# Side-chain requirements of a nanobody against a DUF448 domain-containing protein

The target is a DUF448 domain-containing protein from the Terrabacteria group, possibly a single domain of it: MKPRKVPQRTCVGCRQVRAKRELVRVVRTPDGQVTVDTTGKLAGRGAYVCPDPNCLELAWKGRRLERALQHPVPDEVRQRLAEMLAAPAP

The starting nanobody (VHH) is: EVQLVESGGGLVQPGGSLTLSCAASGSTISGYYMAWYRQAPGKKRELVAGIFSDGTKNYMDSVKGRFTISRDNAKNSVYLQMNSLRAEDTAVYYCAAMLFGGGPTRYWGQGTLVTVSS

A model of the two together, with the target as the first chain:
Amino acid sequence: MKPRKVPQRTCVGCRQVRAKRELVRVVRTPDGQVTVDTTGKLAGRGAYVCPDPNCLELAWKGRRLERALQHPVPDEVRQRLAEMLAAPAP
Amino acid sequence: EVQLVESGGGLVQPGGSLTLSCAASGSTISGYYMAWYRQAPGKKRELVAGIFSDGTKNYMDSVKGRFTISRDNAKNSVYLQMNSLRAEDTAVYYCAAMLFGGGPTRYWGQGTLVTVSS
Repeated sequence: MKPRKVPQRTCVGCRQVRAKRELVRVVRTPDGQVTVDTTGKLAGRGAYVCPDPNCLELAWKGRRLERALQHPVPDEVRQRLAEMLAAPAP
Repeated sequence: EVQLVESGGGLVQPGGSLTLSCAASGSTISGYYMAWYRQAPGKKRELVAGIFSDGTKNYMDSVKGRFTISRDNAKNSVYLQMNSLRAEDTAVYYCAAMLFGGGPTRYWGQGTLVTVSS
């Protein structure tokens, strides 16, 4: 038997459940900042979205990130998410 | 560490087809979000298609119905079937392997050129 327990989260855009490591985390930190959590370790309330531009658009237009974080999401975070997907590092 | 090598690019007439292949080595890709990106001259690199570890797929709107992404985890490979090609599809196509949780891990191939021209 090969038990594989992978943490899962729901994308706020498409509502699909996926492995956490396949989703982008946006976090509201305890000091009130909203940022993309590239480490997975930032403290605070997290919201997750697929790395799919359609899911990002759904999450943005429906203010689903704002509802999940209970905080406004700055346009800089939207821009950061889009840049992350369009031209991931290098 | 994952190494990715794309192949299958070339010159094709409008309306034609190509299959791109991405062979991975160094580690299995079975747990990765795999994707094809493209970059045309003077434009930003854009996501074309992605495939999750569970086989779920996503596409940019302009390629839906024409392109199909697939993965074969046993061969550690990802493919992009491109049909009904148009001049706007001309670009360097890159394979990517990506994870986001626990720190972003991203690997890129060197790219394969697709030219659609009569």

Numbering runs sequentially along each chain and follows no antibody scheme. Every structure and outcome here reflects a computed view of the interface, not a laboratory measurement.

The site comprises target residues Arg18 to Arg25, the Asp37 to Gly40 loop, Tyr48, Cys50 to Asn54 and the tail from Met84 onward. In the starting model, the binder's CDR1 and CDR2 lie around target Glu22 and Pro51, CDR3 runs past target Arg21 and Thr38, and the framework meets the tail. Each mutant is made from, and compared with, the best design so far, called the reference.

## Y33P

Y33P makes the nanobody a far poorer predicted binder than the starting design. Binder Tyr33, in CDR1, rests against target Pro51 and hydrogen-bonds to its backbone, whereas the mutant cannot be placed reliably. Proline lacks both the aromatic ring and the hydroxyl, and may also distort the main chain. Tyr33 is retained.

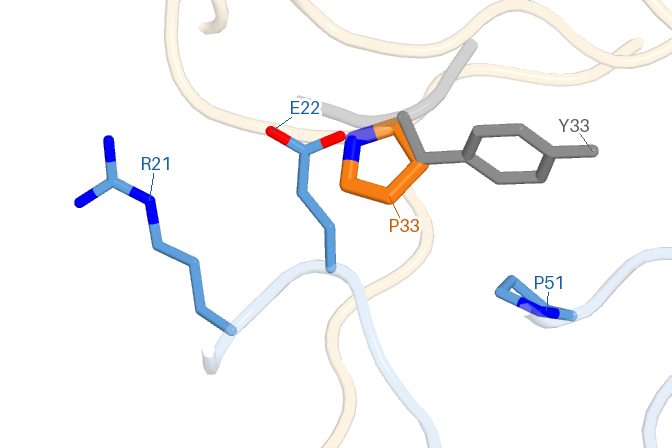
Y33P, with the old side chain in gray, the new one in orange and target Arg21, Glu22 and Pro51 in blue. Dashes in these pictures mark polar contacts in a single prediction; only those that persist from model to model count as bonds in the text.

## T105K/R106Q

The T105K/R106Q mutant is a better predicted binder and becomes the reference. In CDR3, position 105 has no persistent partner before or after, but Gln106 settles against target Pro88 where Arg106 only grazed Met84 and Pro88. Elsewhere, binder Tyr33 and Thr56 gain hydrogen bonds to target Glu22 and Arg18, respectively. A shorter, neutral side chain may suit the nonpolar tail, although neither mutation is tested alone.

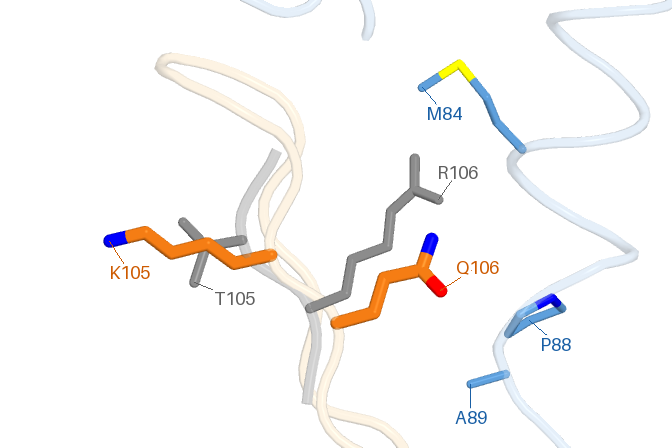
T105K and R106Q with target Met84, Pro88 and Ala89.

## F52G/P104L

With F52G/P104L, the design is a much poorer predicted binder and is set aside. In the reference, Phe52 of CDR2 covers target Arg18, Glu22, Cys50 and Pro51, and Pro104 of CDR3 leans on target Thr38. No dependable arrangement emerges for the mutant. Removing the phenyl ring probably leaves a cavity, though the leucine may contribute.

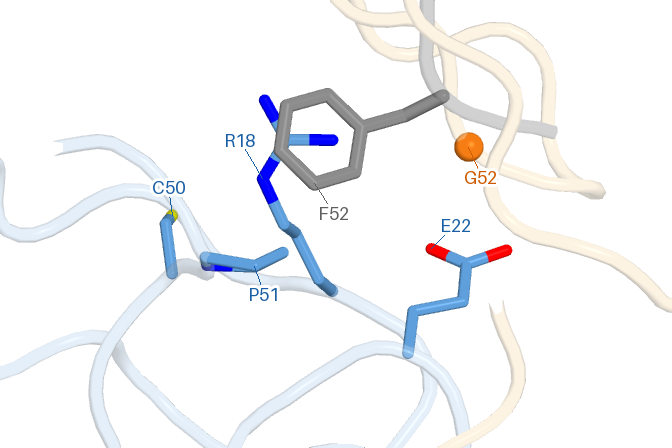
F52G beside target Arg18, Glu22, Cys50 and Pro51.

## D54G/G101Y

D54G/G101Y yields a better predicted binder, and both mutations are carried forward. In CDR2, Asp54 only brushed target Val17 and Arg18 in the reference, and Gly54 makes no lasting contact. In CDR3, Tyr101 preserves a backbone hydrogen bond to target Arg21 and adds packing against Lys20, Arg21, Arg25 and Gly40. Filling space that glycine left empty plausibly helps, but the share of D54G is unknown.

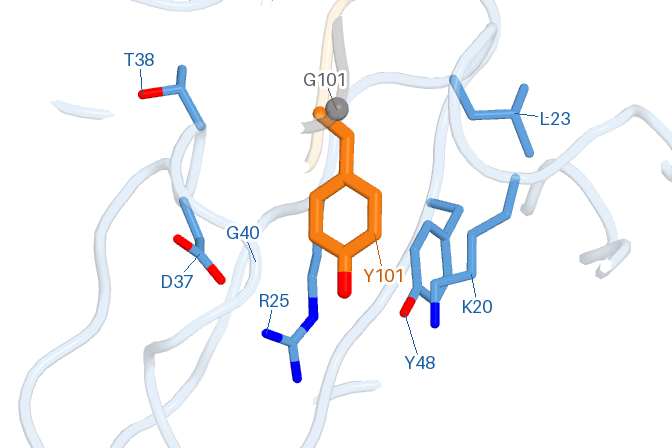
G101Y among target Lys20, Leu23, Arg25, Gly40 and Tyr48.

## N58G/F100Y

A far poorer predicted binder results from N58G/F100Y, so the reference stands. Binder Asn58 had hydrogen-bonded to target Asp52, while binder Phe100 lay against target Glu22, Val24 and Pro51. The mutant has no trustworthy docked position. Losing the amide or pushing a hydroxyl into a largely nonpolar patch could each be responsible.

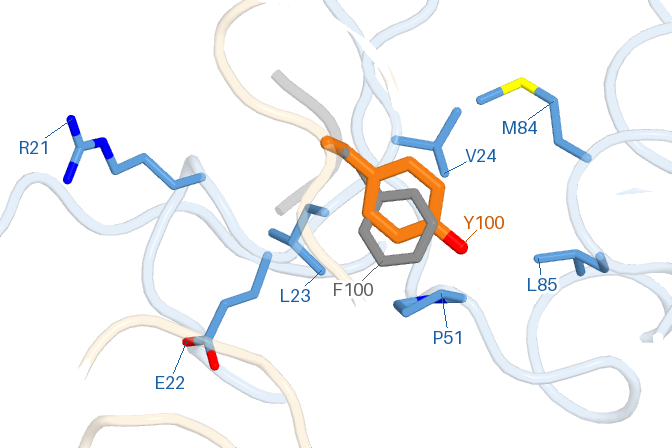
F100Y with target Arg21 to Val24, Pro51, Met84 and Leu85.

## Y101Q

Y101Q alone produces a better predicted binder, which takes over as the reference. Binder Gln101 keeps the tyrosine's contacts with target Lys20, Arg21, Arg25 and Gly40 and adds hydrogen bonds to the backbone of Lys20 and Leu23. Binder Gly102 and Gly103 also exchange their bonds to target Arg21 for main-chain pairing with Thr39 and Thr38. A flexible amide appears to satisfy backbone groups that the ring could not.

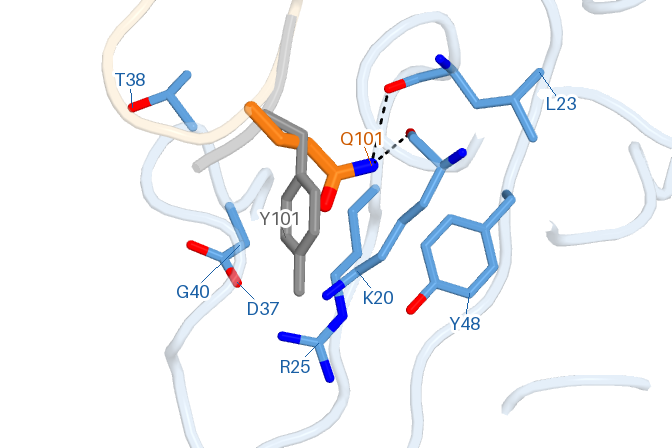
Y101Q among target Lys20, Leu23, Arg25, Thr38 and Gly40.

## Q101W

The Q101W mutant is a much poorer predicted binder, and glutamine stays. Binder Trp101 touches the same target cluster and reaches Tyr48 as well, but the hydrogen bonds to target Lys20, Arg21 and Leu23 disappear. This single mutation suggests that extra bulk cannot replace a polar fit here.

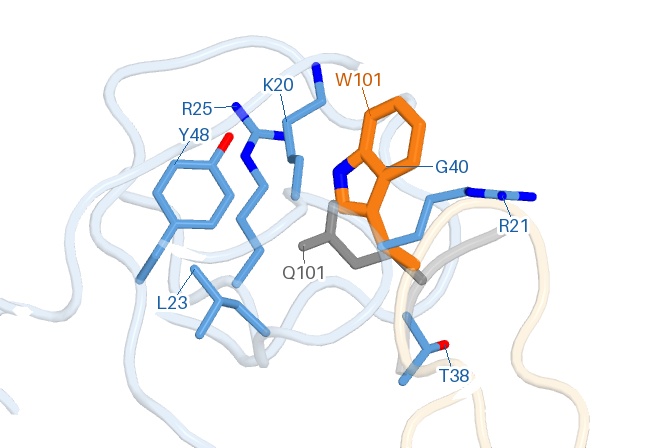
Q101W near target Lys20, Arg21, Leu23, Arg25, Gly40 and Tyr48.

## Q106H

Q106H leaves the nanobody an essentially equivalent predicted binder and is not adopted. Binder Gln106 only skims target Met84 and Pro88 in the current reference. His106 lies against target Pro88 and Pro90 and hydrogen-bonds to the backbone of Ala89. These added contacts bring no evident benefit, perhaps because the end of the target chain is mobile.

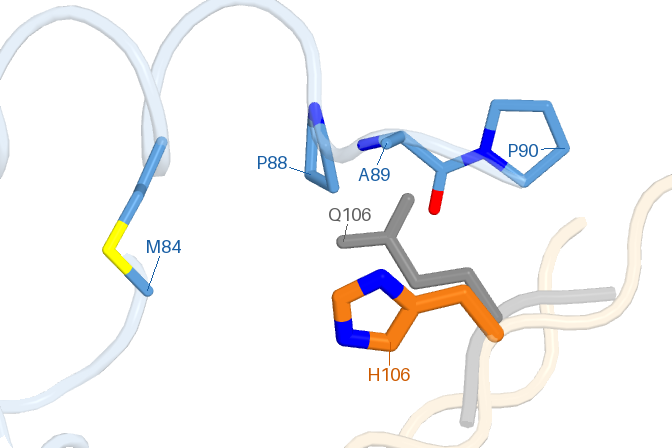
Q106H alongside target Met84, Pro88, Ala89 and Pro90.

## Y32H/L99H

Y32H/L99H gives a poorer predicted binder, and neither histidine is kept. Direct contacts hardly change: binder residue 32 remains at the fringe of target Glu22, and residue 99 still meets target Arg21. However, binder Gln101 loses its packing with target Arg21, and binder Gly103 and Pro104 lose their contacts with target Thr38. CDR3 may have shifted in response to either mutation.

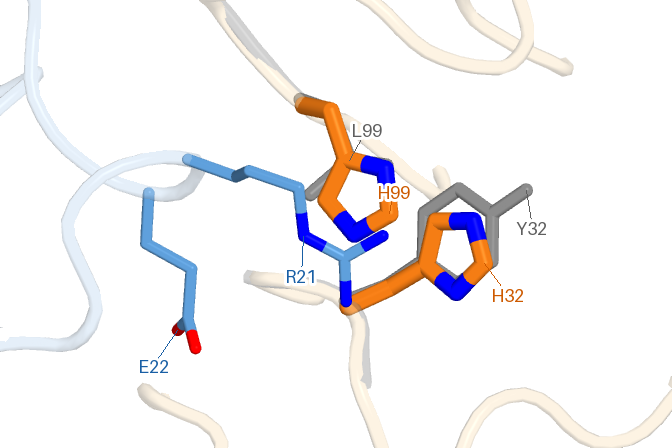
Y32H and L99H with target Arg21 and Glu22.

## L99N/P104A

The L99N/P104A pair makes a far poorer predicted binder and is discarded. Binder Asn99 scarcely reaches target Arg21, against which leucine rested, and binder Gln101 loses its backbone bond to that arginine. Ala104 maintains contact with target Thr38 and gains a main-chain bond to it, while binder Gly102 loses its own. The cost may lie in reduced nonpolar contact, a loop loosened without proline, or both.

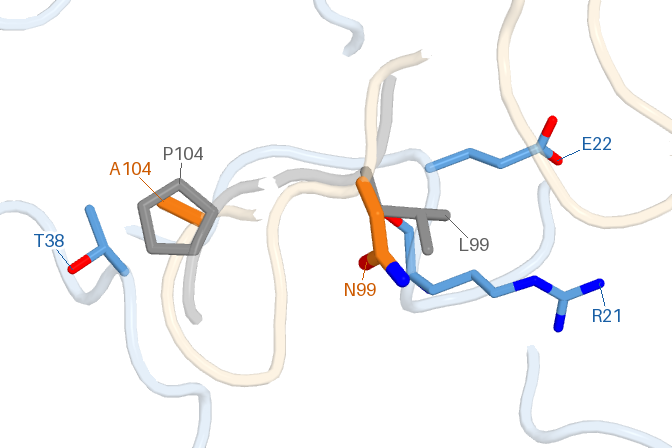
L99N and P104A with target Arg21, Glu22 and Thr38.

## Y33S/G102I

After Y33S/G102I, the nanobody is a much poorer predicted binder, leaving the reference unchanged. Binder Tyr33 had covered target Glu22 and Pro51, and binder Gly102 had paired with the main chain of target Thr38 and Thr39. The mutant's placement is uncertain. Serine is probably too small to replace the ring, and branched isoleucine may resist a conformation open to glycine.

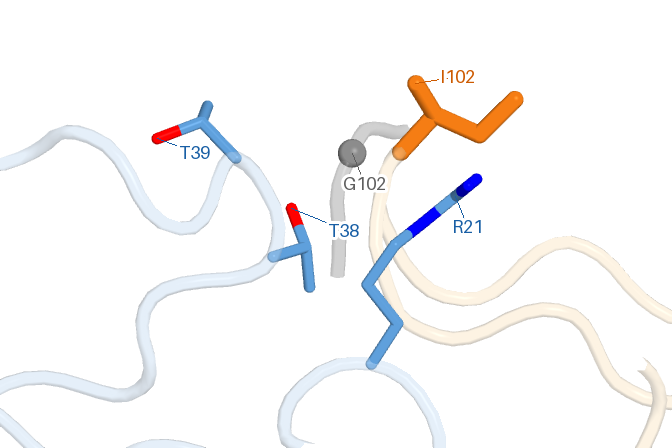
G102I laid onto the reference pose, with target Arg21, Thr38 and Thr39.

## L99T/Q101E

L99T/Q101E is a far poorer predicted binder and goes no further. Binder Thr99 trades packing against target Arg21 for a hydrogen bond to its backbone. Glu101 retains only packing with that arginine, and binder Gly102 loses its bonds to target Thr38 and Thr39. Glutamate might seem suited to this basic patch, but its carboxylate cannot donate hydrogen bonds to backbone carbonyls, which may explain part of the loss.

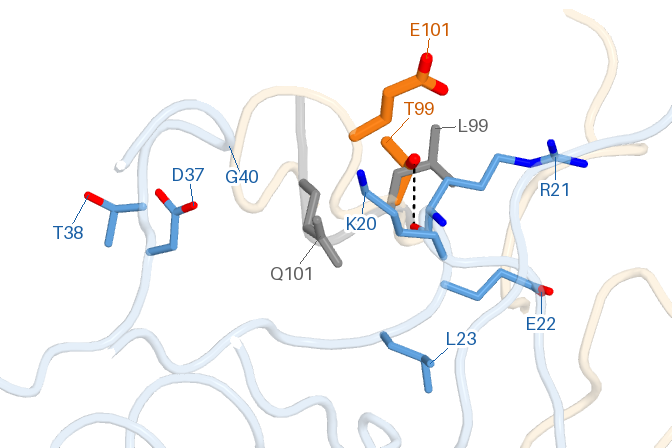
L99T and Q101E among target Lys20 to Leu23, Asp37, Thr38 and Gly40.

## Y33V/G102H

The design carrying Y33V/G102H is a much poorer predicted binder and is dropped. Binder Val33 still meets target Glu22 but no longer Pro51. His102 keeps the backbone bond to target Thr38 and touches Gly40, but gives up the bond to Thr39. As with Y33S/G102I, shrinking position 33 cannot be separated from enlarging position 102.

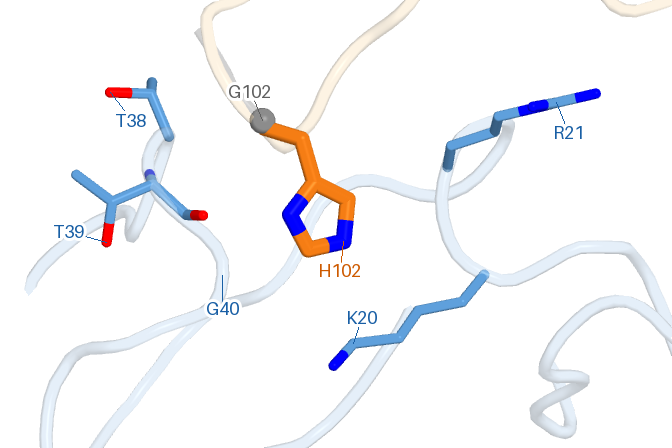
G102H beside target Lys20, Arg21 and Thr38 to Gly40.

## Y32L/F100M

Y32L/F100M turns the reference into a far poorer predicted binder, so neither mutation is retained. Binder residue 32 stays marginal, and Met100 preserves the phenylalanine's contacts while adding target Leu23. Neighbouring binder Gln101 loses both packing and its backbone bond with target Arg21. Contacts at the mutated positions do not explain the result, though a rigid ring at 100 may help to hold the loop.

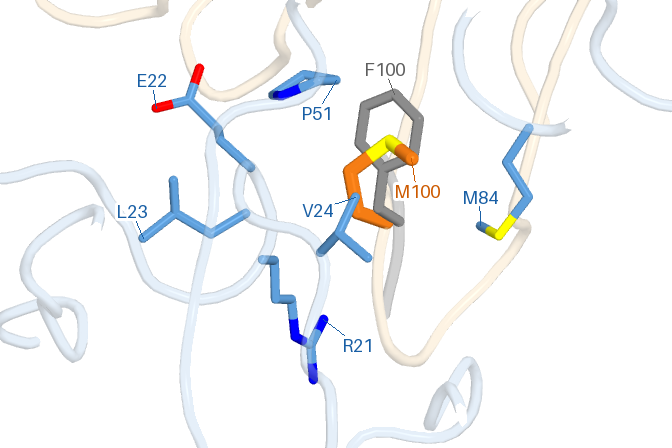
F100M with target Arg21 to Val24, Pro51 and Met84.

## F52D/F100M

F52D/F100M also gives a far poorer predicted binder and is rejected. The binder's new Asp52 forms a salt bridge with target Arg18, but it forfeits the ring's packing and brings a negative charge close to target Glu22. Met100 again keeps the earlier contacts and adds target Leu23. Repulsion and lost packing are plausible causes, although F100M occurs in both this mutant and the preceding one.

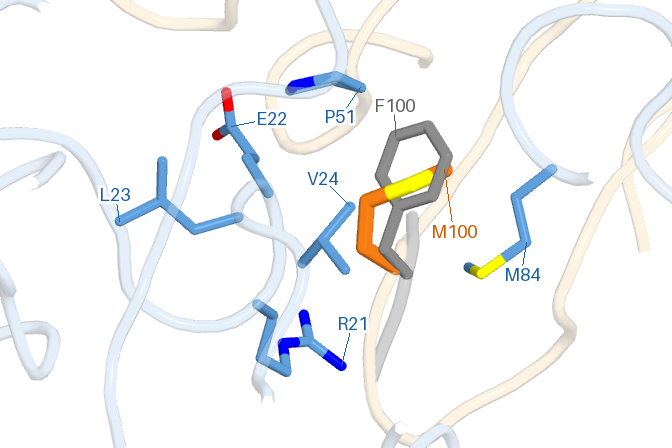
F100M in the F52D/F100M mutant, near target Arg21 to Val24, Pro51 and Met84.

## G103H

The G103H mutant is neither a clearly better nor a clearly poorer predicted binder, and the reference keeps glycine. The main-chain bond from binder Gly103 to target Thr38 is lost, and histidine finds no stable partner. Binder Lys105 also ceases to sit near the like-charged target Arg21. The bond may be dispensable, or reduced repulsion may offset its loss.

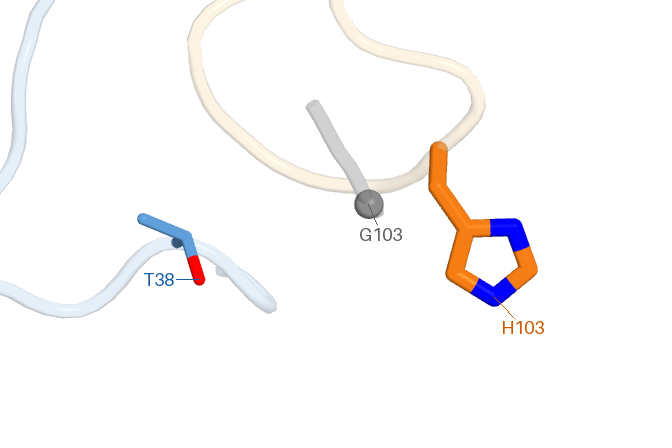
G103H with target Thr38.

## F52Y/L99I

With F52Y/L99I, the nanobody is a much poorer predicted binder, and the reference holds. Binder Tyr52 contacts the same target residues as phenylalanine, and Ile99 still meets target Arg21, so local contacts offer little explanation. Elsewhere, binder Asp61 and Gln101 lose hydrogen bonds to target Asn54 and Arg21, respectively. An added hydroxyl or a moved branch point may be enough to disturb a close fit.

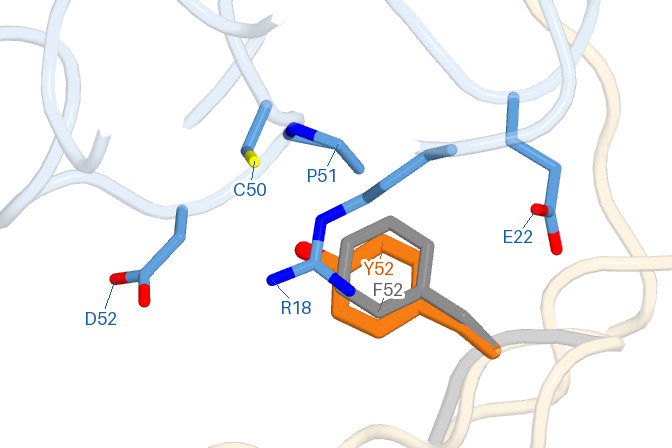
F52Y among target Arg18, Glu22, Cys50, Pro51 and Asp52.

## F52L/Q101G

F52L/Q101G produces a far poorer predicted binder and is not carried forward. Binder Leu52 reaches only target Arg18, abandoning Glu22, Cys50 and Pro51. Gly101 retains a main-chain bond to target Arg21 but none of the glutamine's side-chain interactions. Both losses probably matter, and new hydrogen bonds from binder Tyr33, Gly103 and Gln106 do not compensate.

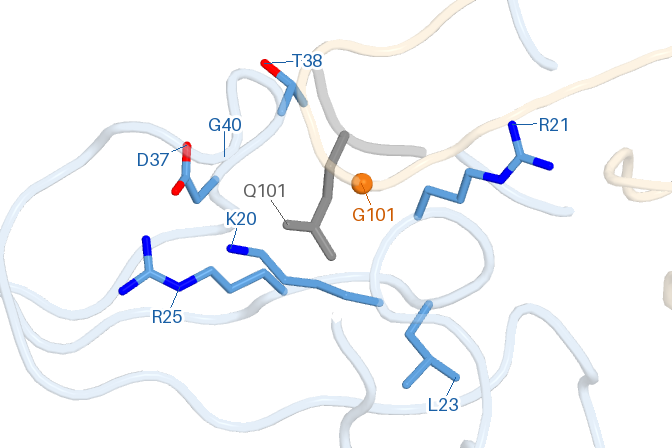
Q101G among target Lys20, Arg21, Leu23, Arg25 and Gly40.

## D54G/G101Q/T105K/R106Q

The best design of the series is the reference established by Y101Q. It differs from the start by D54G/G101Q/T105K/R106Q and is a far better predicted binder, with a confidently modelled interface.

Its sequence is: EVQLVESGGGLVQPGGSLTLSCAASGSTISGYYMAWYRQAPGKKRELVAGIFSGGTKNYMDSVKGRFTISRDNAKNSVYLQMNSLRAEDTAVYYCAAMLFQGGPKQYWGQGTLVTVSS

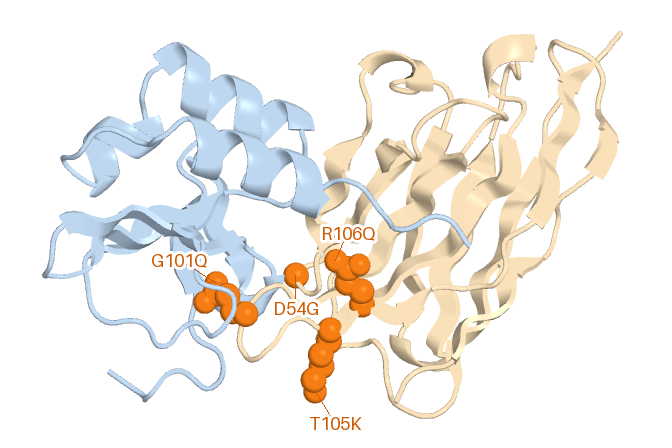
The whole final complex, with the target in pale blue, the binder in pale orange and the side chains that differ from the start as orange spheres.

## What the predictions favor

The clearest preference is at binder position 101, where single mutations place glutamine above tyrosine and far above tryptophan. The predictions favor a neutral amide that fits among target Lys20, Arg21, Arg25 and Gly40 while hydrogen-bonding to the backbone of Lys20 and Leu23.

Around target Glu22 and Pro51, they favor the binder's aromatic set of Tyr33, Phe52 and Phe100. Binder Leu99 against target Arg21, Gly102 and Pro104 along the target's Thr38 loop, and the polar Ser53, Thr56, Asn58 and Asp61 extend the interface, while framework residues meet the tail. Most of these assignments rest on paired mutations or on contacts alone, so they are less certain.

Binder positions 103 and 106 tolerate histidine, and position 54 appears to need no side chain. Changes to avoid are proline at 33 and tryptophan at 101 and, on the evidence of pairs, smaller residues at 33, any tested replacement at 52, 99 or 100, glutamate at 101 and bulk at 102. For this target, preserving ring packing and backbone hydrogen bonds appears to matter more to predicted binding than adding a complementary charge or further contact with the tail.